# Replacements in a minibinder against a DjlA N-terminal domain

The starting design is a 93-residue helical minibinder that rests mainly on its third helix, with helices 1 and 4 contributing on either side. Its target is a co-chaperone DjlA N-terminal domain-containing protein from Hyphomicrobiales. All structures and binding changes here are computed predictions, not experimental observations.

Target sequence: MSKPGGFGGMVSKLGALISEKSAVEKVADNPELMAELLLLVRMSFADGSVNPPEAVAFTSILGRELDLDADEAGEVLRFIDDFGYETSSAQAAEMLADLSEDRKREVMAHLAQMARADGSVTEAERVLFHATARRLGLE

Starting design: MKLFEELKEAAEEEGISLLELFELAFDYLEKNLDFYGVFAVLYKLRKFRDSFSDEEREIFAFFERKVRELNRNDADPEDVKEVRAEFRRKFSR

Predicted starting complex, target first:
Amino acid sequence: MSKPGGFGGMVSKLGALISEKSAVEKVADNPELMAELLLLVRMSFADGSVNPPEAVAFTSILGRELDLDADEAGEVLRFIDDFGYETSSAQAAEMLADLSEDRKREVMAHLAQMARADGSVTEAERVLFHATARRLGLE
Amino acid sequence: MKLFEELKEAAEEEGISLLELFELAFDYLEKNLDFYGVFAVLYKLRKFRDSFSDEEREIFAFFERKVRELNRNDADPEDVKEVRAEFRRKFSR
Repeated sequence: MSKPGGFGGMVSKLGALISEKSAVEKVADNPELMAELLLLVRMSFADGSVNPPEAVAFTSILGRELDLDADEAGEVLRFIDDFGYETSSAQAAEMLADLSEDRKREVMAHLAQMARADGSVTEAERVLFHATARRLGLE
Repeated sequence: MKLFEELKEAAEEEGISLLELFELAFDYLEKNLDFYGVFAVLYKLRKFRDSFSDEEREIFAFFERKVRELNRNDADPEDVKEVRAEFRRKFSR
């Protein structure tokens, strides 16, 4: 059933758009990185918004892991802000359960870096940090 | 990545309807339980929402809502099959 001026034209435009793999697809294709990023977002803000020091820390981590620039990291952050709350911090930690101990400790270092980005650590951040460490078997 | 590649191929050979696209996404989800791969597709599709017909917006809203629910509930493949059947009943012949 065809629709004049409808989705058929939209799919062609989407096809052109998806001809390049975006930063969002690169992250979504890496479940362990996705899980780490979900935890980083939860560590840094209770309401899902990002302040400038947290954005810098987030961008630094993505630049190291996927060679993403600041604009690409911003797109990933917007994606996580939109969809990341569908996954609890407990679920995200379970996605990381099979990492090596070295990688688990690296994840915890990134969480600590994010929590300190604005110069103070909230009780909620402290609780999340230690809950994650316990779930990863590091405490 | 596999879902993205499958959709890219379908779009490149000829256009597909939103129903066809989401049927491919359900098939992918049932086999892989890769919710964030599907969310990435939804994120891209949202950029074209202003071009959707009213029917397409309804289809999009249903699919997004159900996939979010499946993810929150740690759905297994049978849960995905049930939602896929509901989708077909509501929007397909």

On binder helix 3, Tyr36, Phe39 and Tyr43 gather around target Phe79 and Phe83. Binder helix 1 lies by target Ile18, while Arg68 and Arg72 on binder helix 4 pair with target Glu86. Each trial modifies the current lead, initially this design, and replacements always refer to the binder.

## Trial 1: p.Phe39Glu/p.Ala40Leu

On helix 3, Phe39 rests against target Phe79, Phe83 and Glu86, while Ala40 grazes target Val24, Glu25, Ala28 and Phe79. Predicted binding with this pair worsens sharply. The variant cannot be placed reliably, so its contacts are unknown. Putting a carboxylate beside aromatic rings and another acid is probably costly, and leucine may crowd its site.

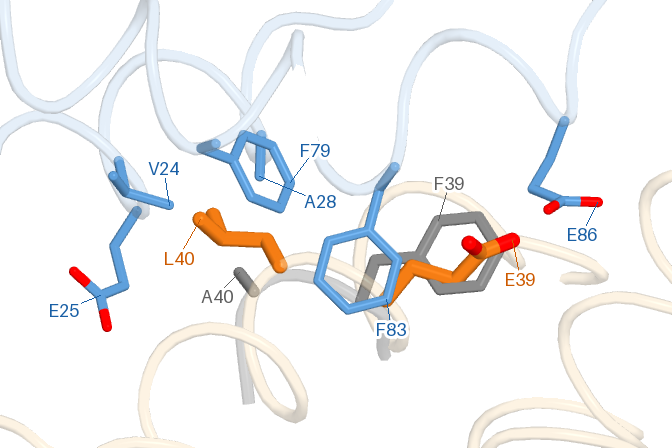
p.Phe39Glu/p.Ala40Leu laid onto the earlier pose near target Val24, Phe79, Phe83 and Glu86, with old side chains gray, new ones orange and target residues blue. Dashes in these pictures mark polar contacts in a single prediction; only those that persist from model to model count as bonds in the text.

## Trial 2: p.Lys2Gly/p.Ser17Thr

Both positions are in loops: Lys2 has no lasting target contact, and Ser17 brushes target Phe7. With these introduced, predicted affinity rises. Thr17 now sits against target Phe7, and Gly2 just reaches target Asp29. Threonine's extra methyl may suit the ring, although binder Leu18 and Glu56 stop packing against it and neither replacement is isolated. This becomes the current lead.

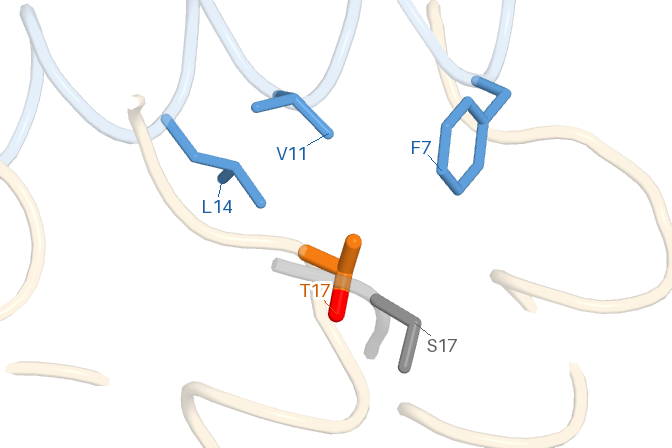
p.Ser17Thr beside target Phe7, Val11 and Leu14.

## Trial 3: p.Ala40Leu/p.Val41Ile

Helix 3's Ala40 now contacts target Val24 and Glu25, and Val41 skims that same glutamate. Set against the current lead, this variant is a much weaker predicted binder. No dependable pose emerges. Leu40 is shared with trial 1, suggesting that bulk here keeps the helix from seating, though Ile41 may contribute.

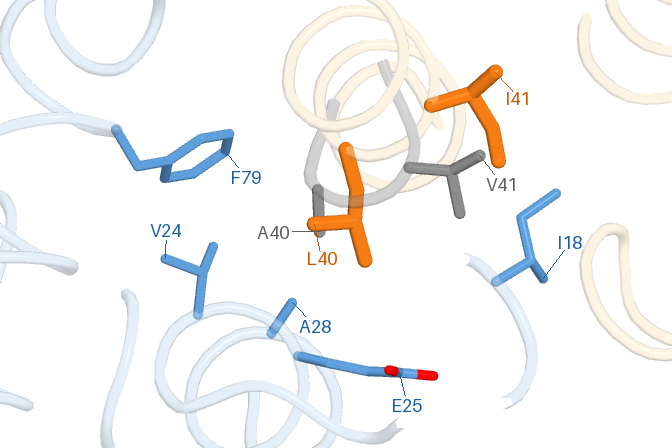
p.Ala40Leu/p.Val41Ile near target Val24, Glu25, Ala28 and Phe79.

## Trial 4: p.Leu7Val

Leu7 on helix 1 leans against target Ile18. Modelled binding with valine holds. The shorter side chain still reaches target Ile18, apparently supplying enough hydrophobic surface. The current lead keeps leucine.

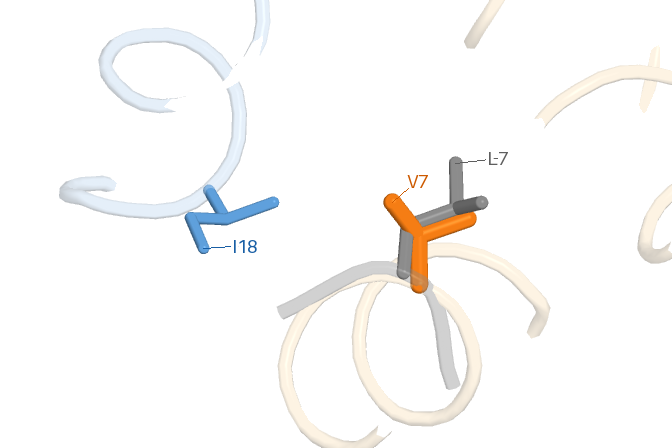
p.Leu7Val next to target Ile18.

## Trial 5: p.Lys8Arg

Lys8, also on helix 1, touches target Ser19. With arginine introduced, computed affinity stays level. Arg8 contacts target Ile18 and Ser19, hydrogen-bonds to the Ile18 backbone and forms a salt bridge with target Glu25. Binder Phe4 and Glu5 meanwhile lose contacts with target Lys21, perhaps cancelling the gain. The replacement is not kept.

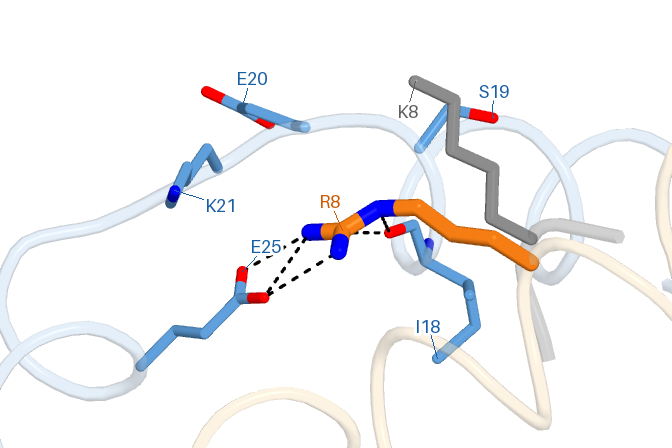
p.Lys8Arg among target Ile18, Ser19 and Glu25.

## Trial 6: p.Arg46Lys/p.Phe48Lys

On helix 3, Arg46 pairs with target Asp82 and touches target Phe83, while Phe48 lies against target Lys13 and Leu17. The variant is predicted to bind about as well as the current lead, which stays. Lys46 preserves the salt bridge, and Lys48 still contacts target Leu17, its aliphatic stem plausibly standing in for the ring.

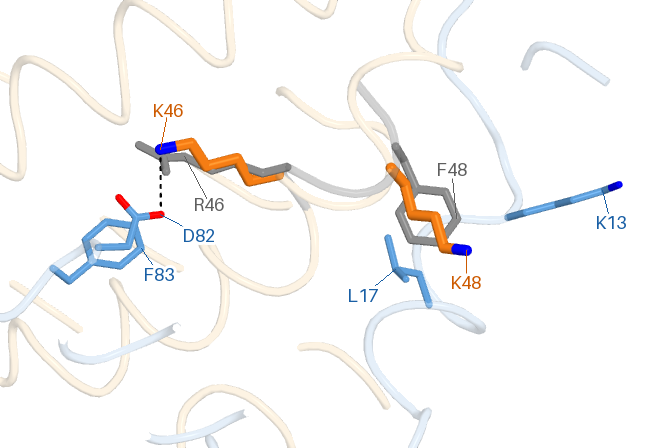
p.Arg46Lys/p.Phe48Lys with target Lys13, Leu17, Asp82 and Phe83.

## Trial 7: p.Tyr36Phe/p.Asp50Lys

Tyr36 nestles among target Met34, Leu38, Phe79, Phe83 and Thr87, hydrogen-bonding to Thr87 and the Phe83 backbone. Asp50, further along helix 3, has no regular partner. Predicted binding with these replacements worsens. Phe36 loses both hydrogen bonds and contact with both target phenylalanines, while Lys50 stays unengaged. The hydroxyl probably holds the ring in place, though an indirect effect of the charge reversal remains possible.

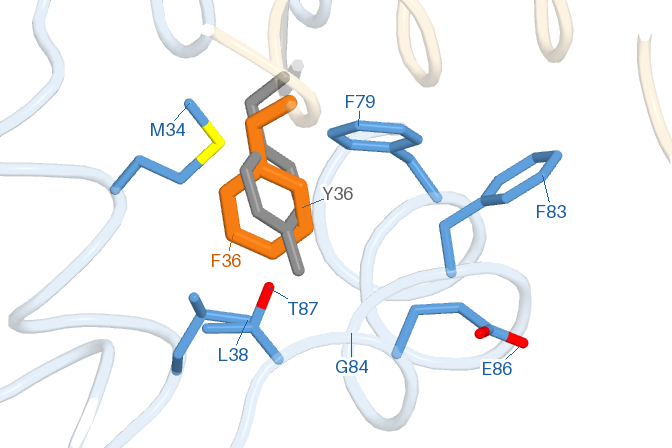
p.Tyr36Phe amid target Met34, Leu38, Phe79, Phe83 and Thr87.

## Trial 8: p.Ile16Lys/p.Ser51Lys

Loop residue Ile16 rests on target Leu14, and Ser51 on helix 3 hydrogen-bonds to target Lys13. With both lysines introduced, predicted affinity falls. Lys16 only grazes target Val11, and Lys51 finds no partner. Likely costs are putting a charge by a hydrophobic patch and replacing a hydrogen bond with a potential repulsion.

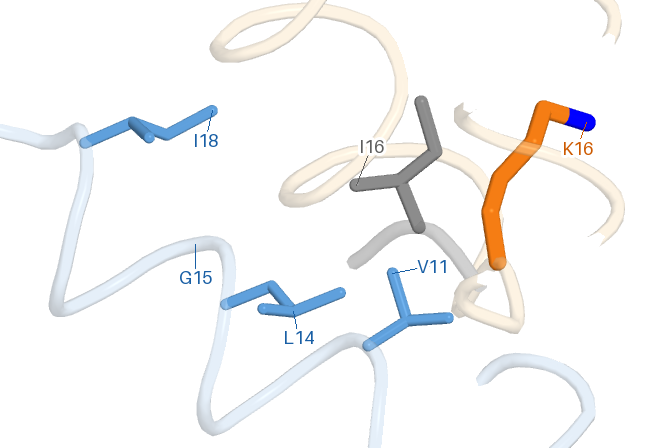
p.Ile16Lys near target Val11, Leu14 and Ile18.

## Trial 9: p.Asn71Arg

Asn71 on helix 4 touches target Glu86 and hydrogen-bonds to its backbone. Compared with the current lead, the arginine variant is a stronger predicted binder. Arg71 stretches along target Glu86, Thr87 and Gln91, hydrogen-bonding to Thr87 and, through backbone, to Gln91. Its length and hydrogen-bond donors seem to suit this polar edge. It is carried forward.

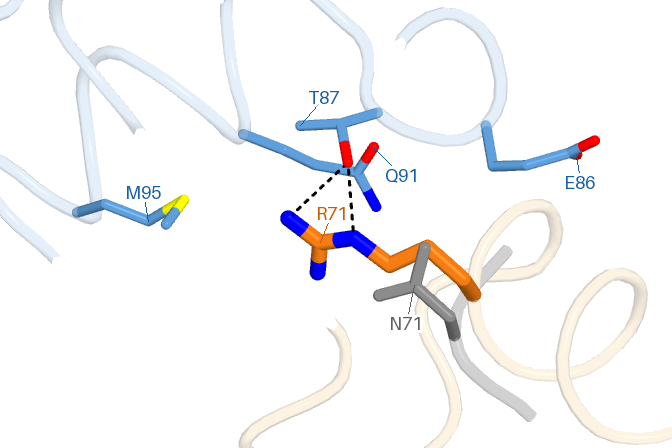
p.Asn71Arg alongside target Glu86, Thr87 and Gln91.

## Trial 10: p.Tyr43Val/p.Lys44Val

In mid-helix 3, Tyr43 contacts target Val24, Glu75, Phe79 and Phe83. Lys44 pairs with target Glu25 and hydrogen-bonds to the backbone of target Leu17 and Glu20. Computed binding with two valines worsens greatly. The binder shifts, Val43 retaining only target Phe79 and Val44 only target Leu17, and binder Lys47 loses its salt bridge to target Glu75. Valine is presumably too short for these jobs and cannot replace lysine's polar bonds.

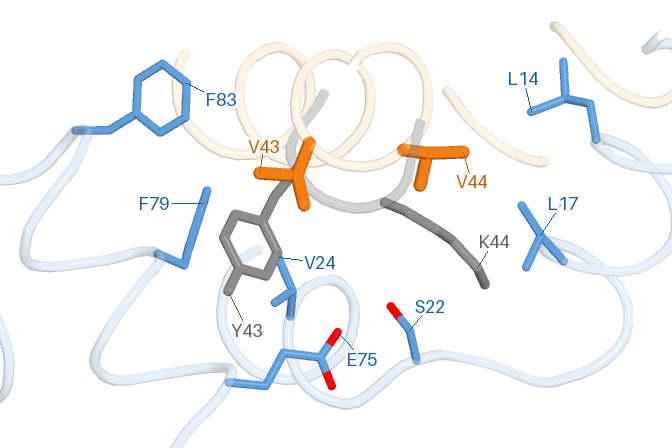
p.Tyr43Val/p.Lys44Val facing target Leu17, Val24, Glu75, Phe79 and Phe83.

## Trial 11: p.Glu64Asp/p.Arg68Ala

On helix 4, Glu64 lightly touches target Phe83. Arg68 lies against that ring, forms salt bridges with target Asp82 and Glu86, and hydrogen-bonds to the Asp82 backbone. With this pair introduced, predicted affinity drops steeply. The variant has no trustworthy placement. Removing an arginine that serves two acids is the likelier cause, though it is not tested alone.

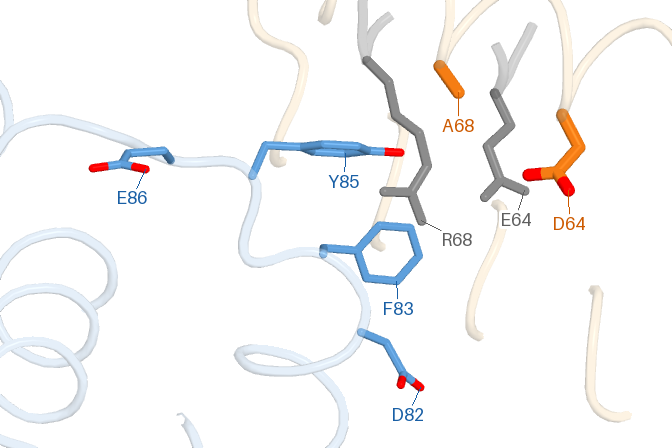
p.Glu64Asp/p.Arg68Ala by target Asp82, Phe83 and Glu86.

## Trial 12: p.Thr17Leu/p.Arg72Asn

Loop residue Thr17 now contacts target Val11, and Arg72 on helix 4 forms a salt bridge with target Glu86. This variant is predicted to bind far more weakly than the current lead. Leu17 of the binder meets target Phe7 instead, while Asn72 scarcely reaches target Glu86, which also loses binder Phe39. The missing charge pair is a plausible explanation, but the loop change may share responsibility.

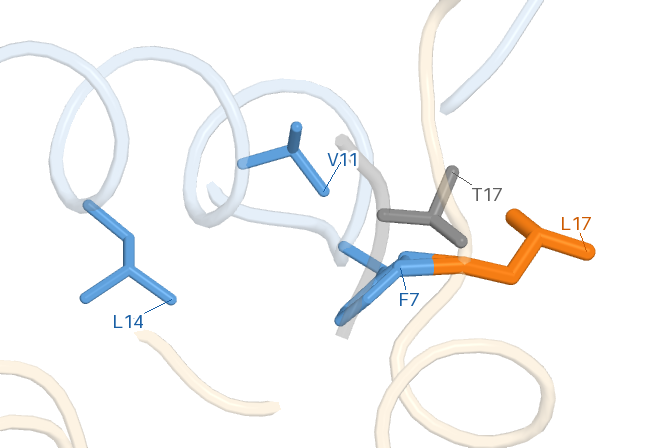
p.Thr17Leu near target Phe7, Val11 and Leu14.

## Trial 13: p.Lys8Arg/p.Arg46Lys

Lys8 now only brushes target Ile18 and Ser19, while Arg46 contacts target Asp82 and Phe83. Predicted binding with these replacements improves. Arg8 again engages target Ser19, Glu25 and the Ile18 backbone, and Lys46 keeps the bridge to target Asp82. Binder Ala40 gains target Phe79, and binder Tyr43 gains target Arg78.

Both replacements appeared in neutral trials, so the benefit may depend on their combination or on the Arg71 now present. Both enter the current lead.

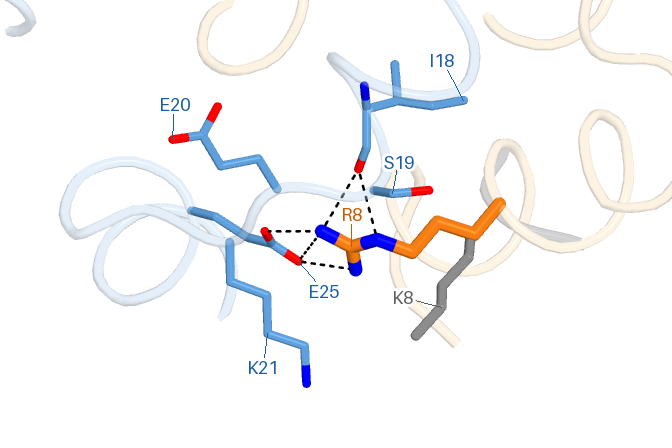
p.Lys8Arg with target Ile18, Ser19 and Glu25.

## Trial 14: p.Arg8Gln/p.Arg71Lys

Arg8 holds target Ile18, Ser19 and Glu25, and Arg71 spans target Glu86, Thr87 and Gln91. With these replacements introduced, modelled affinity falls. Gln8 keeps only target Ser19, bonding to its backbone. Lys71 loses target Gln91 and the hydrogen bond to target Thr87. Either site may miss the reach and multiple donors of arginine.

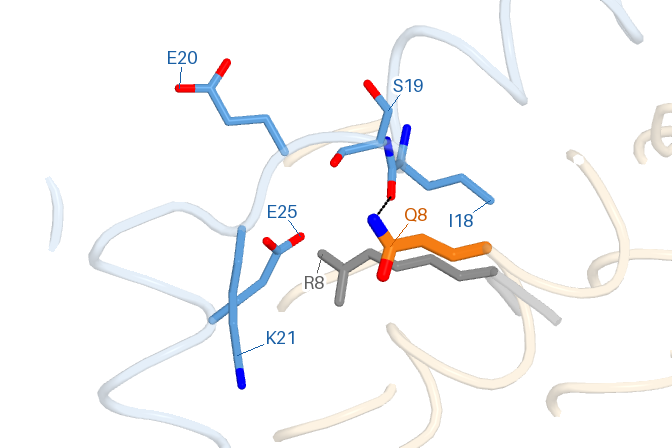
p.Arg8Gln beside target Ile18, Ser19 and Glu25.

## Trial 15: p.Gly15Val/p.Ala40Tyr

Loop residue Gly15 skims target Val11, and Ala40 touches target Phe79. Against the current lead, the variant is a far weaker predicted binder. Yet Val15 settles against target Val11, and Tyr40 contacts target Val24, Glu25, Ala28 and Phe79 and hydrogen-bonds to target Ser22. Elsewhere, binder Ile16, Leu18 and Tyr43 lose contacts. As in trials 1 and 3, position 40 may be overfilled, though losing glycine could also strain the loop.

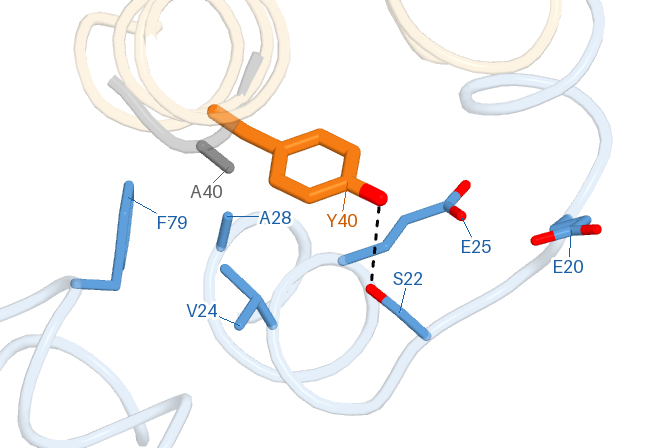
p.Ala40Tyr among target Ser22, Val24, Glu25, Ala28 and Phe79.

## Trial 16: p.Gly2Asn/p.Leu7Phe

Gly2 is in marginal contact with target Asp29, and Leu7 rests on target Ile18. Computed binding with this pair worsens. The new residues keep the same partners, so their own contacts do not explain it. Binder Ile16 and Leu18 both lose target Leu14, possibly because the larger ring nudges the neighboring loop.

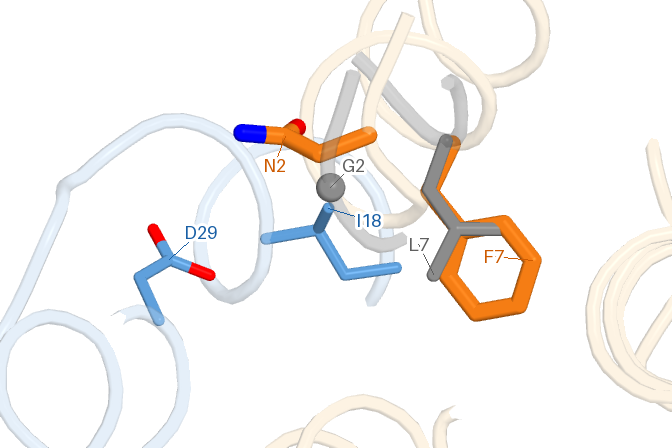
p.Gly2Asn/p.Leu7Phe with target Ile18 and Asp29.

## Trial 17: p.Ile16Leu/p.Thr17Ser

Ile16 contacts target Leu14 and shares a backbone hydrogen bond with target Val11, while Thr17 grazes both. With this pair introduced, predicted affinity is essentially unchanged. Leu16 touches those residues only lightly, without the hydrogen bond, and Ser17 brushes target Phe7. The loop seems to tolerate conservative changes and a looser fit. The current lead stands.

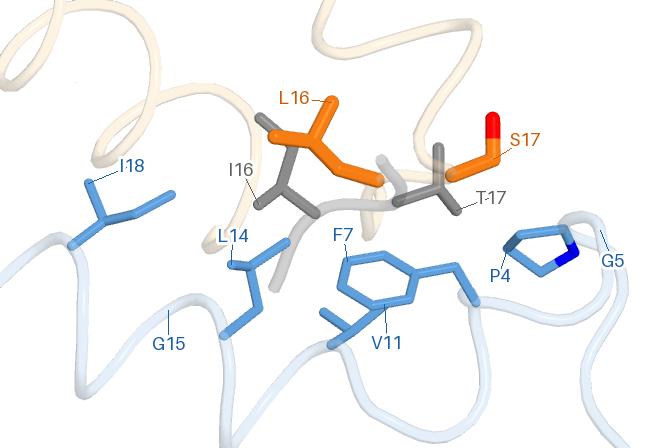
p.Ile16Leu/p.Thr17Ser near target Phe7, Val11 and Leu14.

## Trial 18: p.Arg8Gln/p.Glu56Asp

Arg8 engages target Ile18, Ser19 and Glu25, whereas Glu56 on helix 4 just reaches target Met10. This variant is a weaker predicted binder than the current lead. Gln8 retains only target Ser19, and Asp56 stays peripheral, near target Phe7 and Met10. The echo of trial 14 points toward the loss of Arg8, although glutamine is never tested alone.

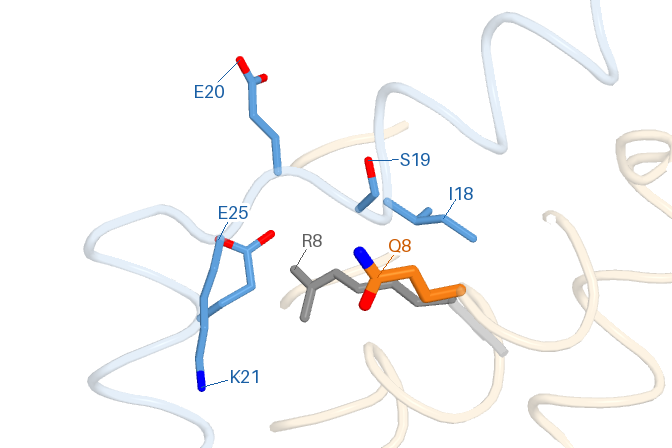
p.Arg8Gln by target Ile18, Ser19 and Glu25.

## The resulting design and what the target favors

The best design comes from trial 13 and carries p.Lys2Gly/p.Lys8Arg/p.Ser17Thr/p.Arg46Lys/p.Asn71Arg. It is predicted to bind far better than the start, with a confidently modelled interface.

Final design: MGLFEELREAAEEEGITLLELFELAFDYLEKNLDFYGVFAVLYKLKKFRDSFSDEEREIFAFFERKVRELRRNDADPEDVKEVRAEFRRKFSR

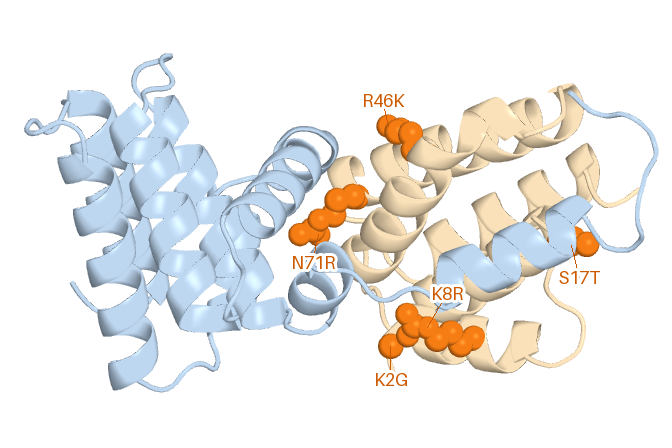
The whole final complex, with the target pale blue, the binder pale orange and side chains that differ from the start as orange spheres.

The predictions favor an aromatic core at binder positions 36, 39 and 43, covering target Phe79 and Phe83, with a hydroxyl at 36 for hydrogen bonding. Position 40 appears to need a small side chain such as alanine.

Around that core, they favor long, basic residues: binder Arg68 and Arg72 against target Asp82 and Glu86, Lys44 toward the backbone of target Leu17 and Glu20, and lysines at 46 and 47 paired with target Asp82 and Glu75. Arg71 on the polar edge is the only gain isolated by a single replacement. Arg8 seems useful in the final context. Modest aliphatic residues suit binder positions 7 and 16, opposite target Ile18 and Leu14.

Most losses come from paired replacements, so individual blame is tentative. Even so, the predictions argue against bulk at 40, an acid at 39, lysine at 16, and shortening the residues at 43, 44, 68 and 72.